# Fitting a nanobody to a bacterial NTF2 family protein

How does a binder cover a surface where bulky tryptophans lie among charged and polar side chains? The rings offer nonpolar area to bury, while their neighbors give up water only at a cost. That is the problem a nanobody (VHH) faces on this target, a bacterial protein of the nuclear transport factor 2 (NTF2) family.

Target sequence: MKLKTILTLAVLCFTLTSVTTAQQSDDHEAVRQAVLDYVEGIYEVQPDRIERSVSRELAKVGYWREKDGGTYSESRMSFEQLVEVAKNWNKKGRVDPKTALKEVVIYEIVDQTATVKLRAHWGIDYMHLAKKEGKWLIMNVLWQSPPPQDVK

Starting nanobody: QVQLVESGGGLVQAGGSLRLSCAASGFTKKIEVMAWFRRAPGKEREFVAAINLRLGSTYYADSVKGRFTISRDHAKNTVSLQMNSLRPEDTAVYYCAALKIVLPYRDLIDFVSYWGQGTRVTVSA

Backbone model:
Amino acid sequence: MKLKTILTLAVLCFTLTSVTTAQQSDDHEAVRQAVLDYVEGIYEVQPDRIERSVSRELAKVGYWREKDGGTYSESRMSFEQLVEVAKNWNKKGRVDPKTALKEVVIYEIVDQTATVKLRAHWGIDYMHLAKKEGKWLIMNVLWQSPPPQDVK
Amino acid sequence: QVQLVESGGGLVQAGGSLRLSCAASGFTKKIEVMAWFRRAPGKEREFVAAINLRLGSTYYADSVKGRFTISRDHAKNTVSLQMNSLRPEDTAVYYCAALKIVLPYRDLIDFVSYWGQGTRVTVSA
Repeated sequence: MKLKTILTLAVLCFTLTSVTTAQQSDDHEAVRQAVLDYVEGIYEVQPDRIERSVSRELAKVGYWREKDGGTYSESRMSFEQLVEVAKNWNKKGRVDPKTALKEVVIYEIVDQTATVKLRAHWGIDYMHLAKKEGKWLIMNVLWQSPPPQDVK
Repeated sequence: QVQLVESGGGLVQAGGSLRLSCAASGFTKKIEVMAWFRRAPGKEREFVAAINLRLGSTYYADSVKGRFTISRDHAKNTVSLQMNSLRPEDTAVYYCAALKIVLPYRDLIDFVSYWGQGTRVTVSA
């Protein structure tokens, strides 16, 4: 292989790698921002952040219990009901948005879709996102209240 | 829209029983939860009991569990609260509530869409 040929392949590899890395970095930040809009929109009483980060075709199912050892209850929630949650859940300021739990773990972004875990005041949200018209949107949420600290 | 009318309150001696009823009228098809709240003099409203209208599951505040029973009558479009073994601390105005969202019961008060006017329950020693 000629020296110019090797140099051309190396440059092409570097440019492809650089573009892929920048695109993944952009997608990583965009996915993170969508999840932050979701959780901060609820904490900060900002429903327009739900409207911009969540699919109108949202499928959300949750399981909660009021105390350790109790039976789990089930909730299903539409997009419109989630907007109502954002308007009302923290309007009395019971949770301080500055200190409230909002740990985002991105498990994987595979170009068009992503898998994320959010740990928030209310519990754990498992989320799937999709990239639609250049925007990352939360398509579904499966959540639960915090698991028991005292296993029986 | 939706109107809620409570009935069945009154004066009862400790250890006695009362049955409250809540009649719902108007456009009720989006109501997912019916609940009872109460307000003692000088206190904030507190959760008492709720029923999920789709699943039929019921939930109670710890202070009333085992003594109170929430139920519904589909034919009469009513929800009832049977209150047994009443205590002076059960004295309050009892409010029927209707909600369009199913949420953890500690959060329900902030999502009540429709309130009744309340019915007074007085439990004497």

Each round makes one substitution in the incumbent, the best design so far, and compares the two. All structures and effects are predictions from a model, with no experiment to check them. Residues are numbered sequentially along each chain, not by an antibody scheme.

## Round 1: V102->K

V102->K, in the binder's CDR3, leaves predicted binding about the same. Like valine, lysine rests against target W64 and S75 and keeps a backbone hydrogen bond to S75. It adds a hydrogen bond to the backbone of target E74, but binder R54 loses its salt bridge to E74, so the changes may cancel. Valine stays.

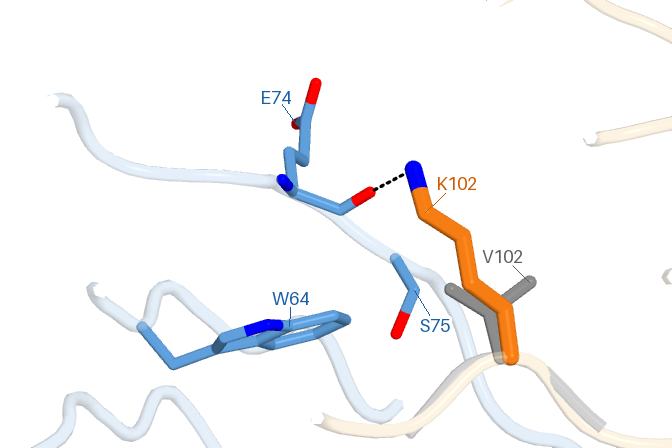
V102->K beside target W64, E74 and S75, with the old side chain gray, the new one orange and target residues blue. Here and below, any dashes link polar atoms that lie close in one sampled model; the text goes by what most predictions agree on, which may be fewer bonds.

## Round 2: P104->W

The CDR3 substitution P104->W is computed to be unfavorable. Proline touches target W64, whereas tryptophan also reaches W122 and W143. However, the binder shifts: its V102 leaves target W64, and its Y105 loses a backbone hydrogen bond to target E66. Accommodating the ring seems to cost more than the new contacts return.

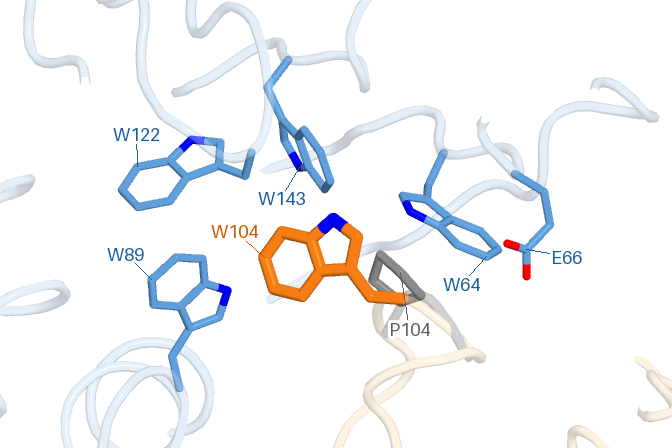
P104->W with target W64, E66, W89, W122 and W143.

## Round 3: V102->I

V102->I brings a large predicted loss. Valine sits against target W64 and S75, but with isoleucine the binder cannot be placed reliably. Since the longer lysine is tolerated, the trouble may be extra bulk on a side chain that branches next to the backbone.

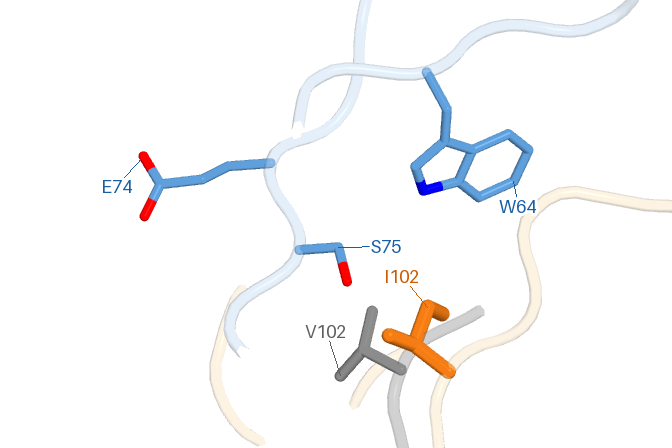
V102->I near target W64, E74 and S75.

## Round 4: L103->Y

With L103->Y in CDR3, the nanobody is predicted to bind worse. Leucine only grazes target W64, M77 and V85, which might suggest room to grow. The tyrosine variant has no dependable modelled arrangement, though, so a poor fit for its rigid, polar-tipped ring is only a guess.

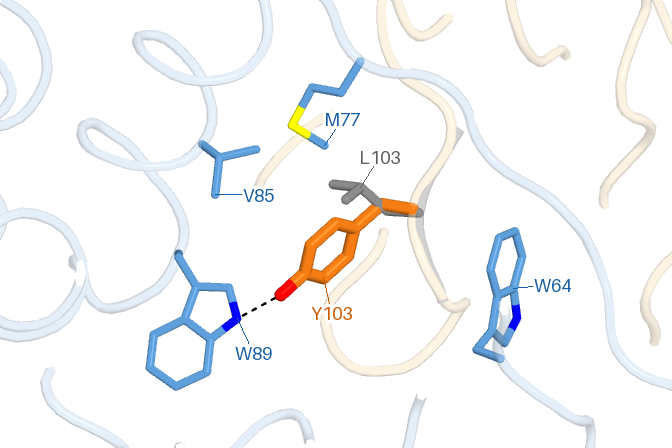
L103->Y among target W64, M77, V85 and W89.

## Round 5: F111->L

F111->L in CDR3 gives a predicted gain and becomes the incumbent. Phenylalanine lies against V85, N88 and W89 on a target helix, and leucine retains only N88. The binder shifts, bringing its K100 and I101 against target E84, with K100 forming a salt bridge, while its R54 loses the bridge to target E74. The smaller side chain may let the loop settle better along the helix.

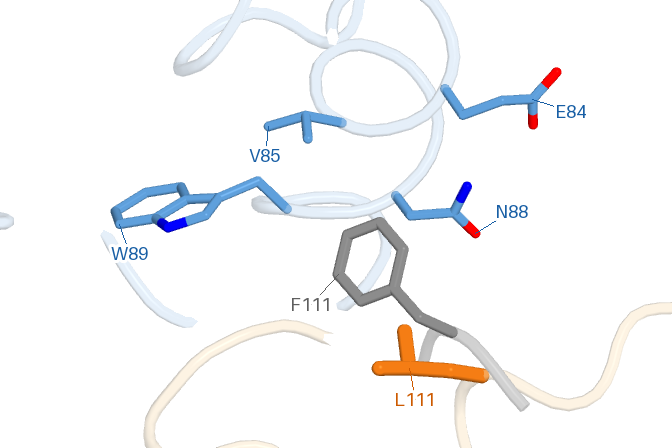
F111->L beside target E84, V85, N88 and W89.

## Round 6: D107->Y

D107->Y, also in CDR3, is computed to be favorable and is carried forward. Aspartate has no consistent partner, whereas tyrosine meets target W89, H121 and W122. An aromatic ring plausibly suits these rings better than a carboxylate that prefers water. The binder moves again, so that its Y59 lies against target W64 and S73, and its K100 gives up the bridge to target E84.

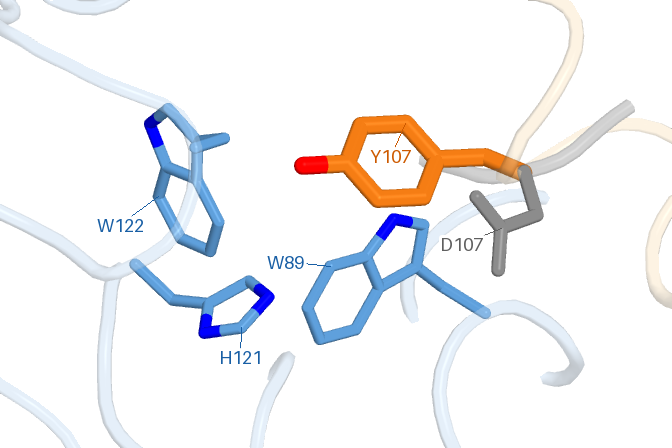
D107->Y with target W89, H121 and W122, the old binder overlaid on the new pose.

## Round 7: D110->R

The CDR3 variant D110->R is predicted to bind far worse. In the incumbent, aspartate forms a salt bridge with target R94. Arginine would bring a positive charge toward a target loop that also holds K91 and K92. Repulsion is a reasonable inference, although the variant's placement is too uncertain to show it.

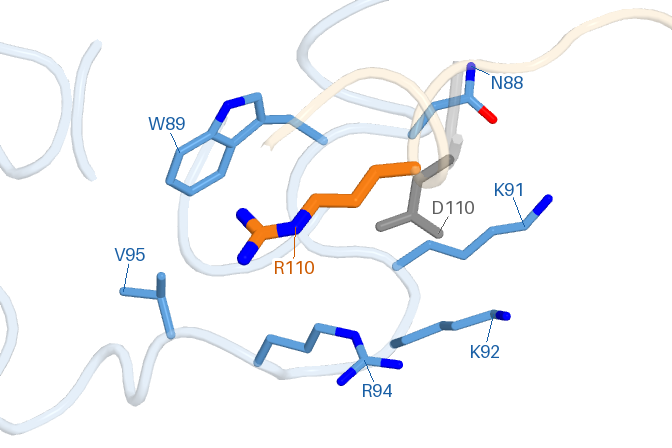
D110->R near target N88, W89, K91, K92, R94 and V95.

## Round 8: Y59->F

Y59->F in CDR2 is computed to be roughly neutral, so tyrosine remains. Without its hydroxyl, the ring keeps contact with target S73 but leaves W64, and binder E32 loses its hydrogen bond to target Q81. Neither loss appears to matter much in this variant.

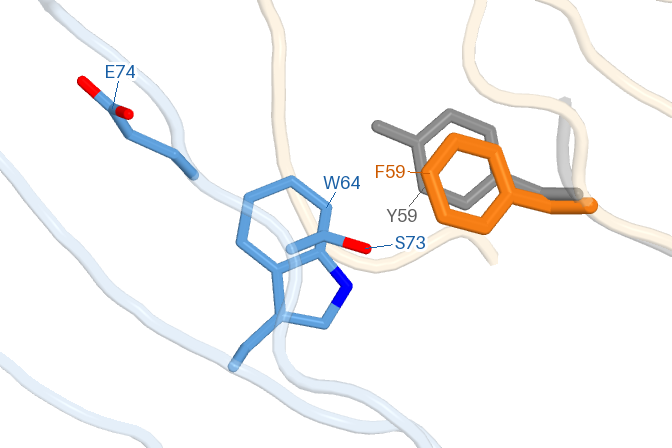
Y59->F beside target W64, S73 and E74.

## Round 9: Y105->H

Predicted binding hardly changes with Y105->H in CDR3, and the incumbent stands. Histidine still touches target E66 and adds W64, but lacks the backbone hydrogen bond to E66. Elsewhere, binder D110 gains a backbone hydrogen bond to target K91, while binder Y107 leaves target W122. It looks like an even trade.

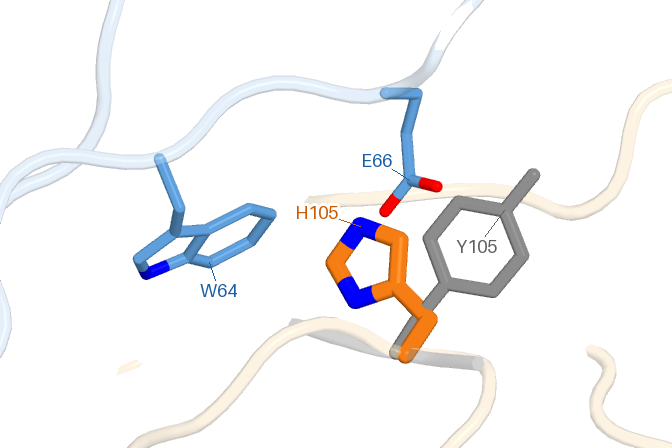
Y105->H with target W64 and E66.

## Round 10: D110->Y

D110->Y is computed to be strongly unfavorable. It removes the charge that pairs with target R94, and no trustworthy complex emerges. Because neutral tyrosine fares badly too, repulsion alone cannot explain this position. The small, acidic side chain itself probably matters.

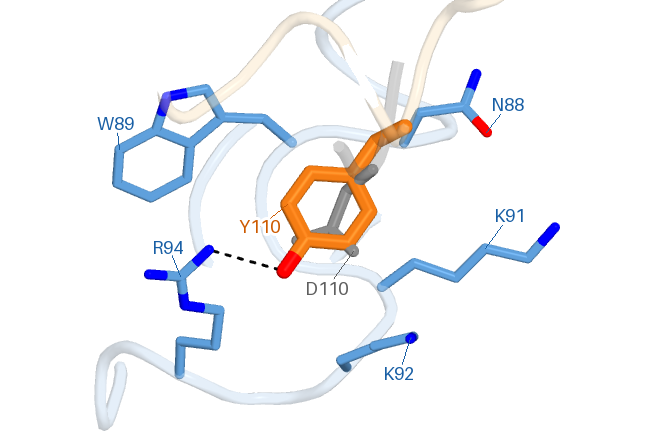
D110->Y near target N88, W89, K91, K92 and R94.

## Round 11: E32->Y

In CDR1, E32->Y produces a predicted loss. Glutamate hydrogen-bonds to target Q81, while tyrosine merely brushes it. The ring apparently buries too little surface to replace that polar contact.

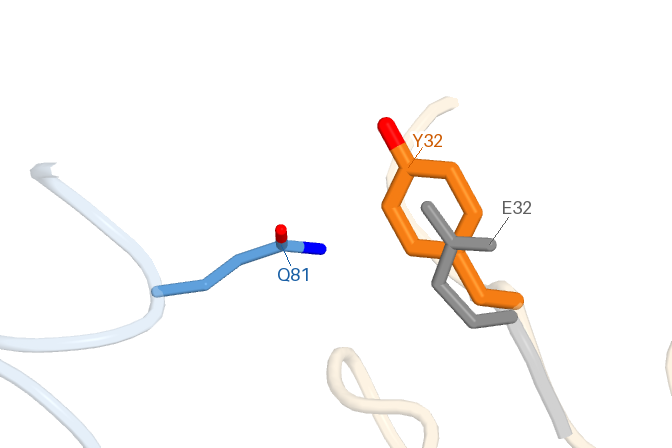
E32->Y beside target Q81.

## Round 12: E32->R

The E32->R variant is also predicted to bind worse. Arginine makes only glancing contact with target Q81 in place of the hydrogen bond, and binder framework residue D62 loses its salt bridge to target K67. Both replacements suggest that glutamate fits best here, though round 8 cautions against crediting the hydrogen bond alone.

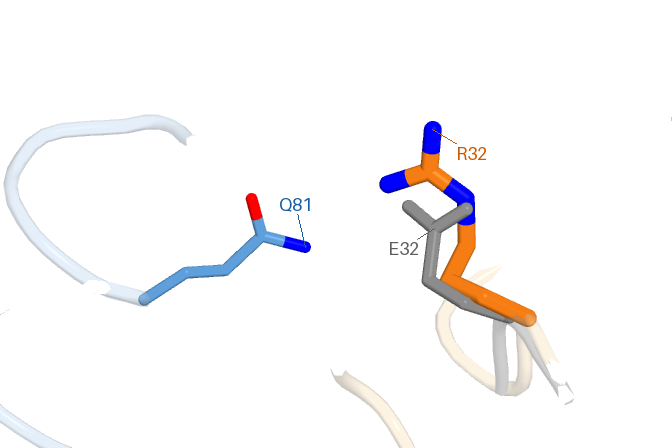
E32->R beside target Q81.

## Round 13: L111->Q

A large predicted loss follows L111->Q. In the incumbent, leucine nestles against target N88 and W89, but with glutamine the binding geometry is unresolved. The two side chains are similar in size, so polarity is the likelier problem: an amide is costly to bury without hydrogen-bond partners.

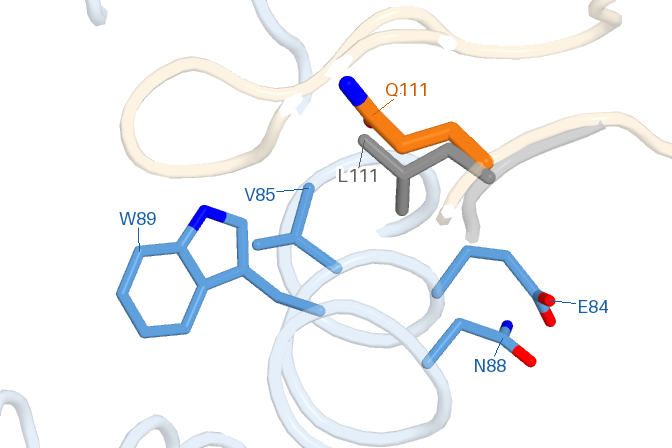
L111->Q with target E84, V85, N88 and W89, the variant overlaid on the earlier design's pose.

## Round 14: Y105->T

With Y105->T, the nanobody is predicted to bind better, and it becomes the incumbent. Threonine preserves both the packing and the backbone hydrogen bond to target E66, and adds a side-chain hydrogen bond to the same residue. Its hydroxyl sits close to the main chain, probably better placed for E66 than the polar groups of tyrosine or histidine.

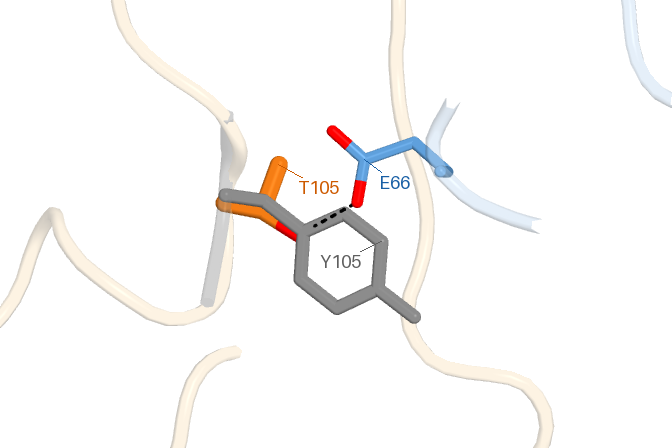
Y105->T beside target E66.

## Round 15: P104->F

P104->F is computed to be highly unfavorable. Phenylalanine keeps proline's contact with target W64, adds S73 and makes a backbone hydrogen bond to S75. Meanwhile, binder Y59 loses its hydrogen bond to target S73, and target K67 loses its bridge with binder D62 and lies near the like charge of binder R106. As with tryptophan, a large ring may disturb a loop shape that proline supports.

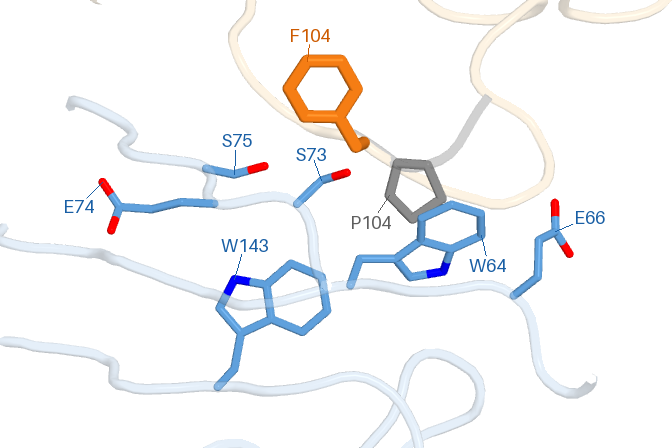
P104->F among target W64, E66, S73, E74, S75 and W143.

## Round 16: R54->H

R54->H in CDR2 makes no appreciable predicted difference, and arginine is retained. It sits near the positive charge of target R76, while histidine has no lasting target contact. Removing that apparent repulsion brings no benefit, perhaps because water already screens it.

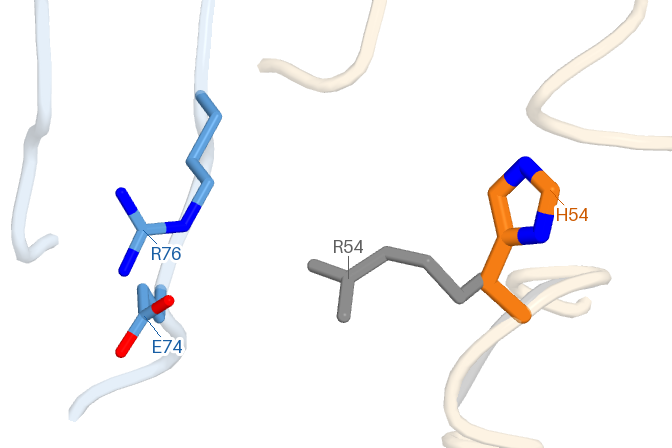
R54->H near target E74 and R76.

## Round 17: Y59->F

Y59->F, now made alongside binder T105, again leaves predicted binding essentially level and is not kept. Phenylalanine still lies against target W64 and S73, giving up only the hydrogen bond to S73. The hydroxyl seems dispensable in both backgrounds.

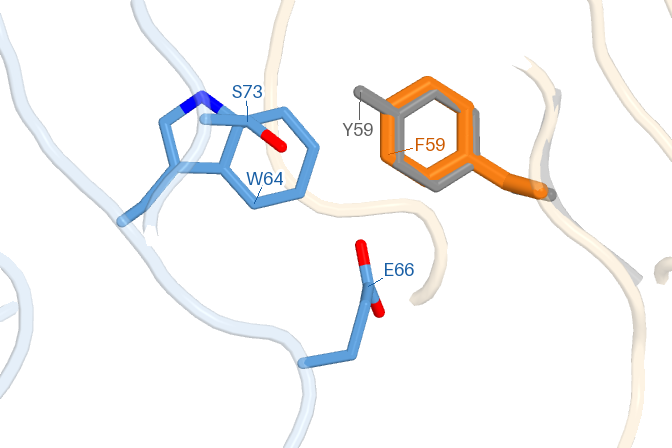
Y59->F with target W64, E66 and S73.

## The final design: F111->L + D107->Y + Y105->T

The best design in the series is the incumbent from round 14. It carries F111->L + D107->Y + Y105->T, all in CDR3, and is predicted to bind far better than the start, with a confidently modelled interface.

Final nanobody: QVQLVESGGGLVQAGGSLRLSCAASGFTKKIEVMAWFRRAPGKEREFVAAINLRLGSTYYADSVKGRFTISRDHAKNTVSLQMNSLRPEDTAVYYCAALKIVLPTRYLIDLVSYWGQGTRVTVSA

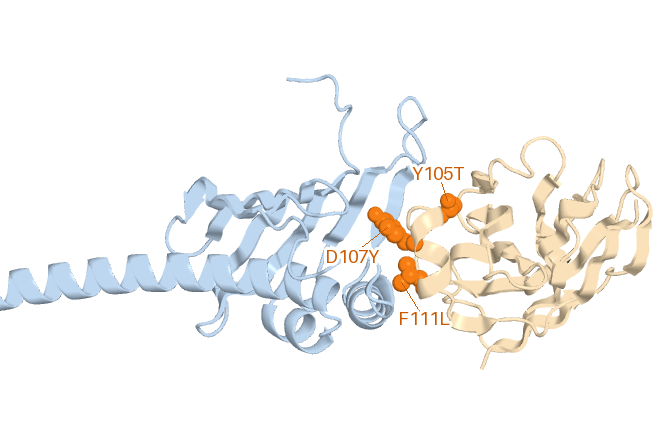
The final complex, with the target pale blue, the binder pale orange and the side chains that differ from the start as orange spheres.

## What this target wants from a binder

The predictions favor an interface carried mainly by CDR3. Binder K100 and V102 make backbone hydrogen bonds to target Q81 and S75. Binder I101 lies along the target helix, and binder L103 ends up against target M77 and W143. Compact side chains suit this stretch of the loop: valine at 102 (though lysine is tolerated), leucine at 103, and proline at 104 against target W64.

Further along, the predictions favor threonine's short hydroxyl side chain at binder 105 for target E66, an aromatic ring at 107 for target W89, aspartate at 110 for target R94, and a medium-sized nonpolar leucine at 111 for target N88 and W89. Outside CDR3, glutamate is preferred at binder 32, facing target Q81. Binder 59 accepts tyrosine or phenylalanine, and 54 accepts arginine or histidine.

The binder changes to avoid, by these predictions, are isoleucine at 102, tyrosine at 103, large rings at 104, glutamine at 111, and arginine or tyrosine in place of the acids at 32 and 110. Despite the target's many tryptophans, introducing a ring is computed to help only at binder 107, where the original side chain has no steady partner to lose.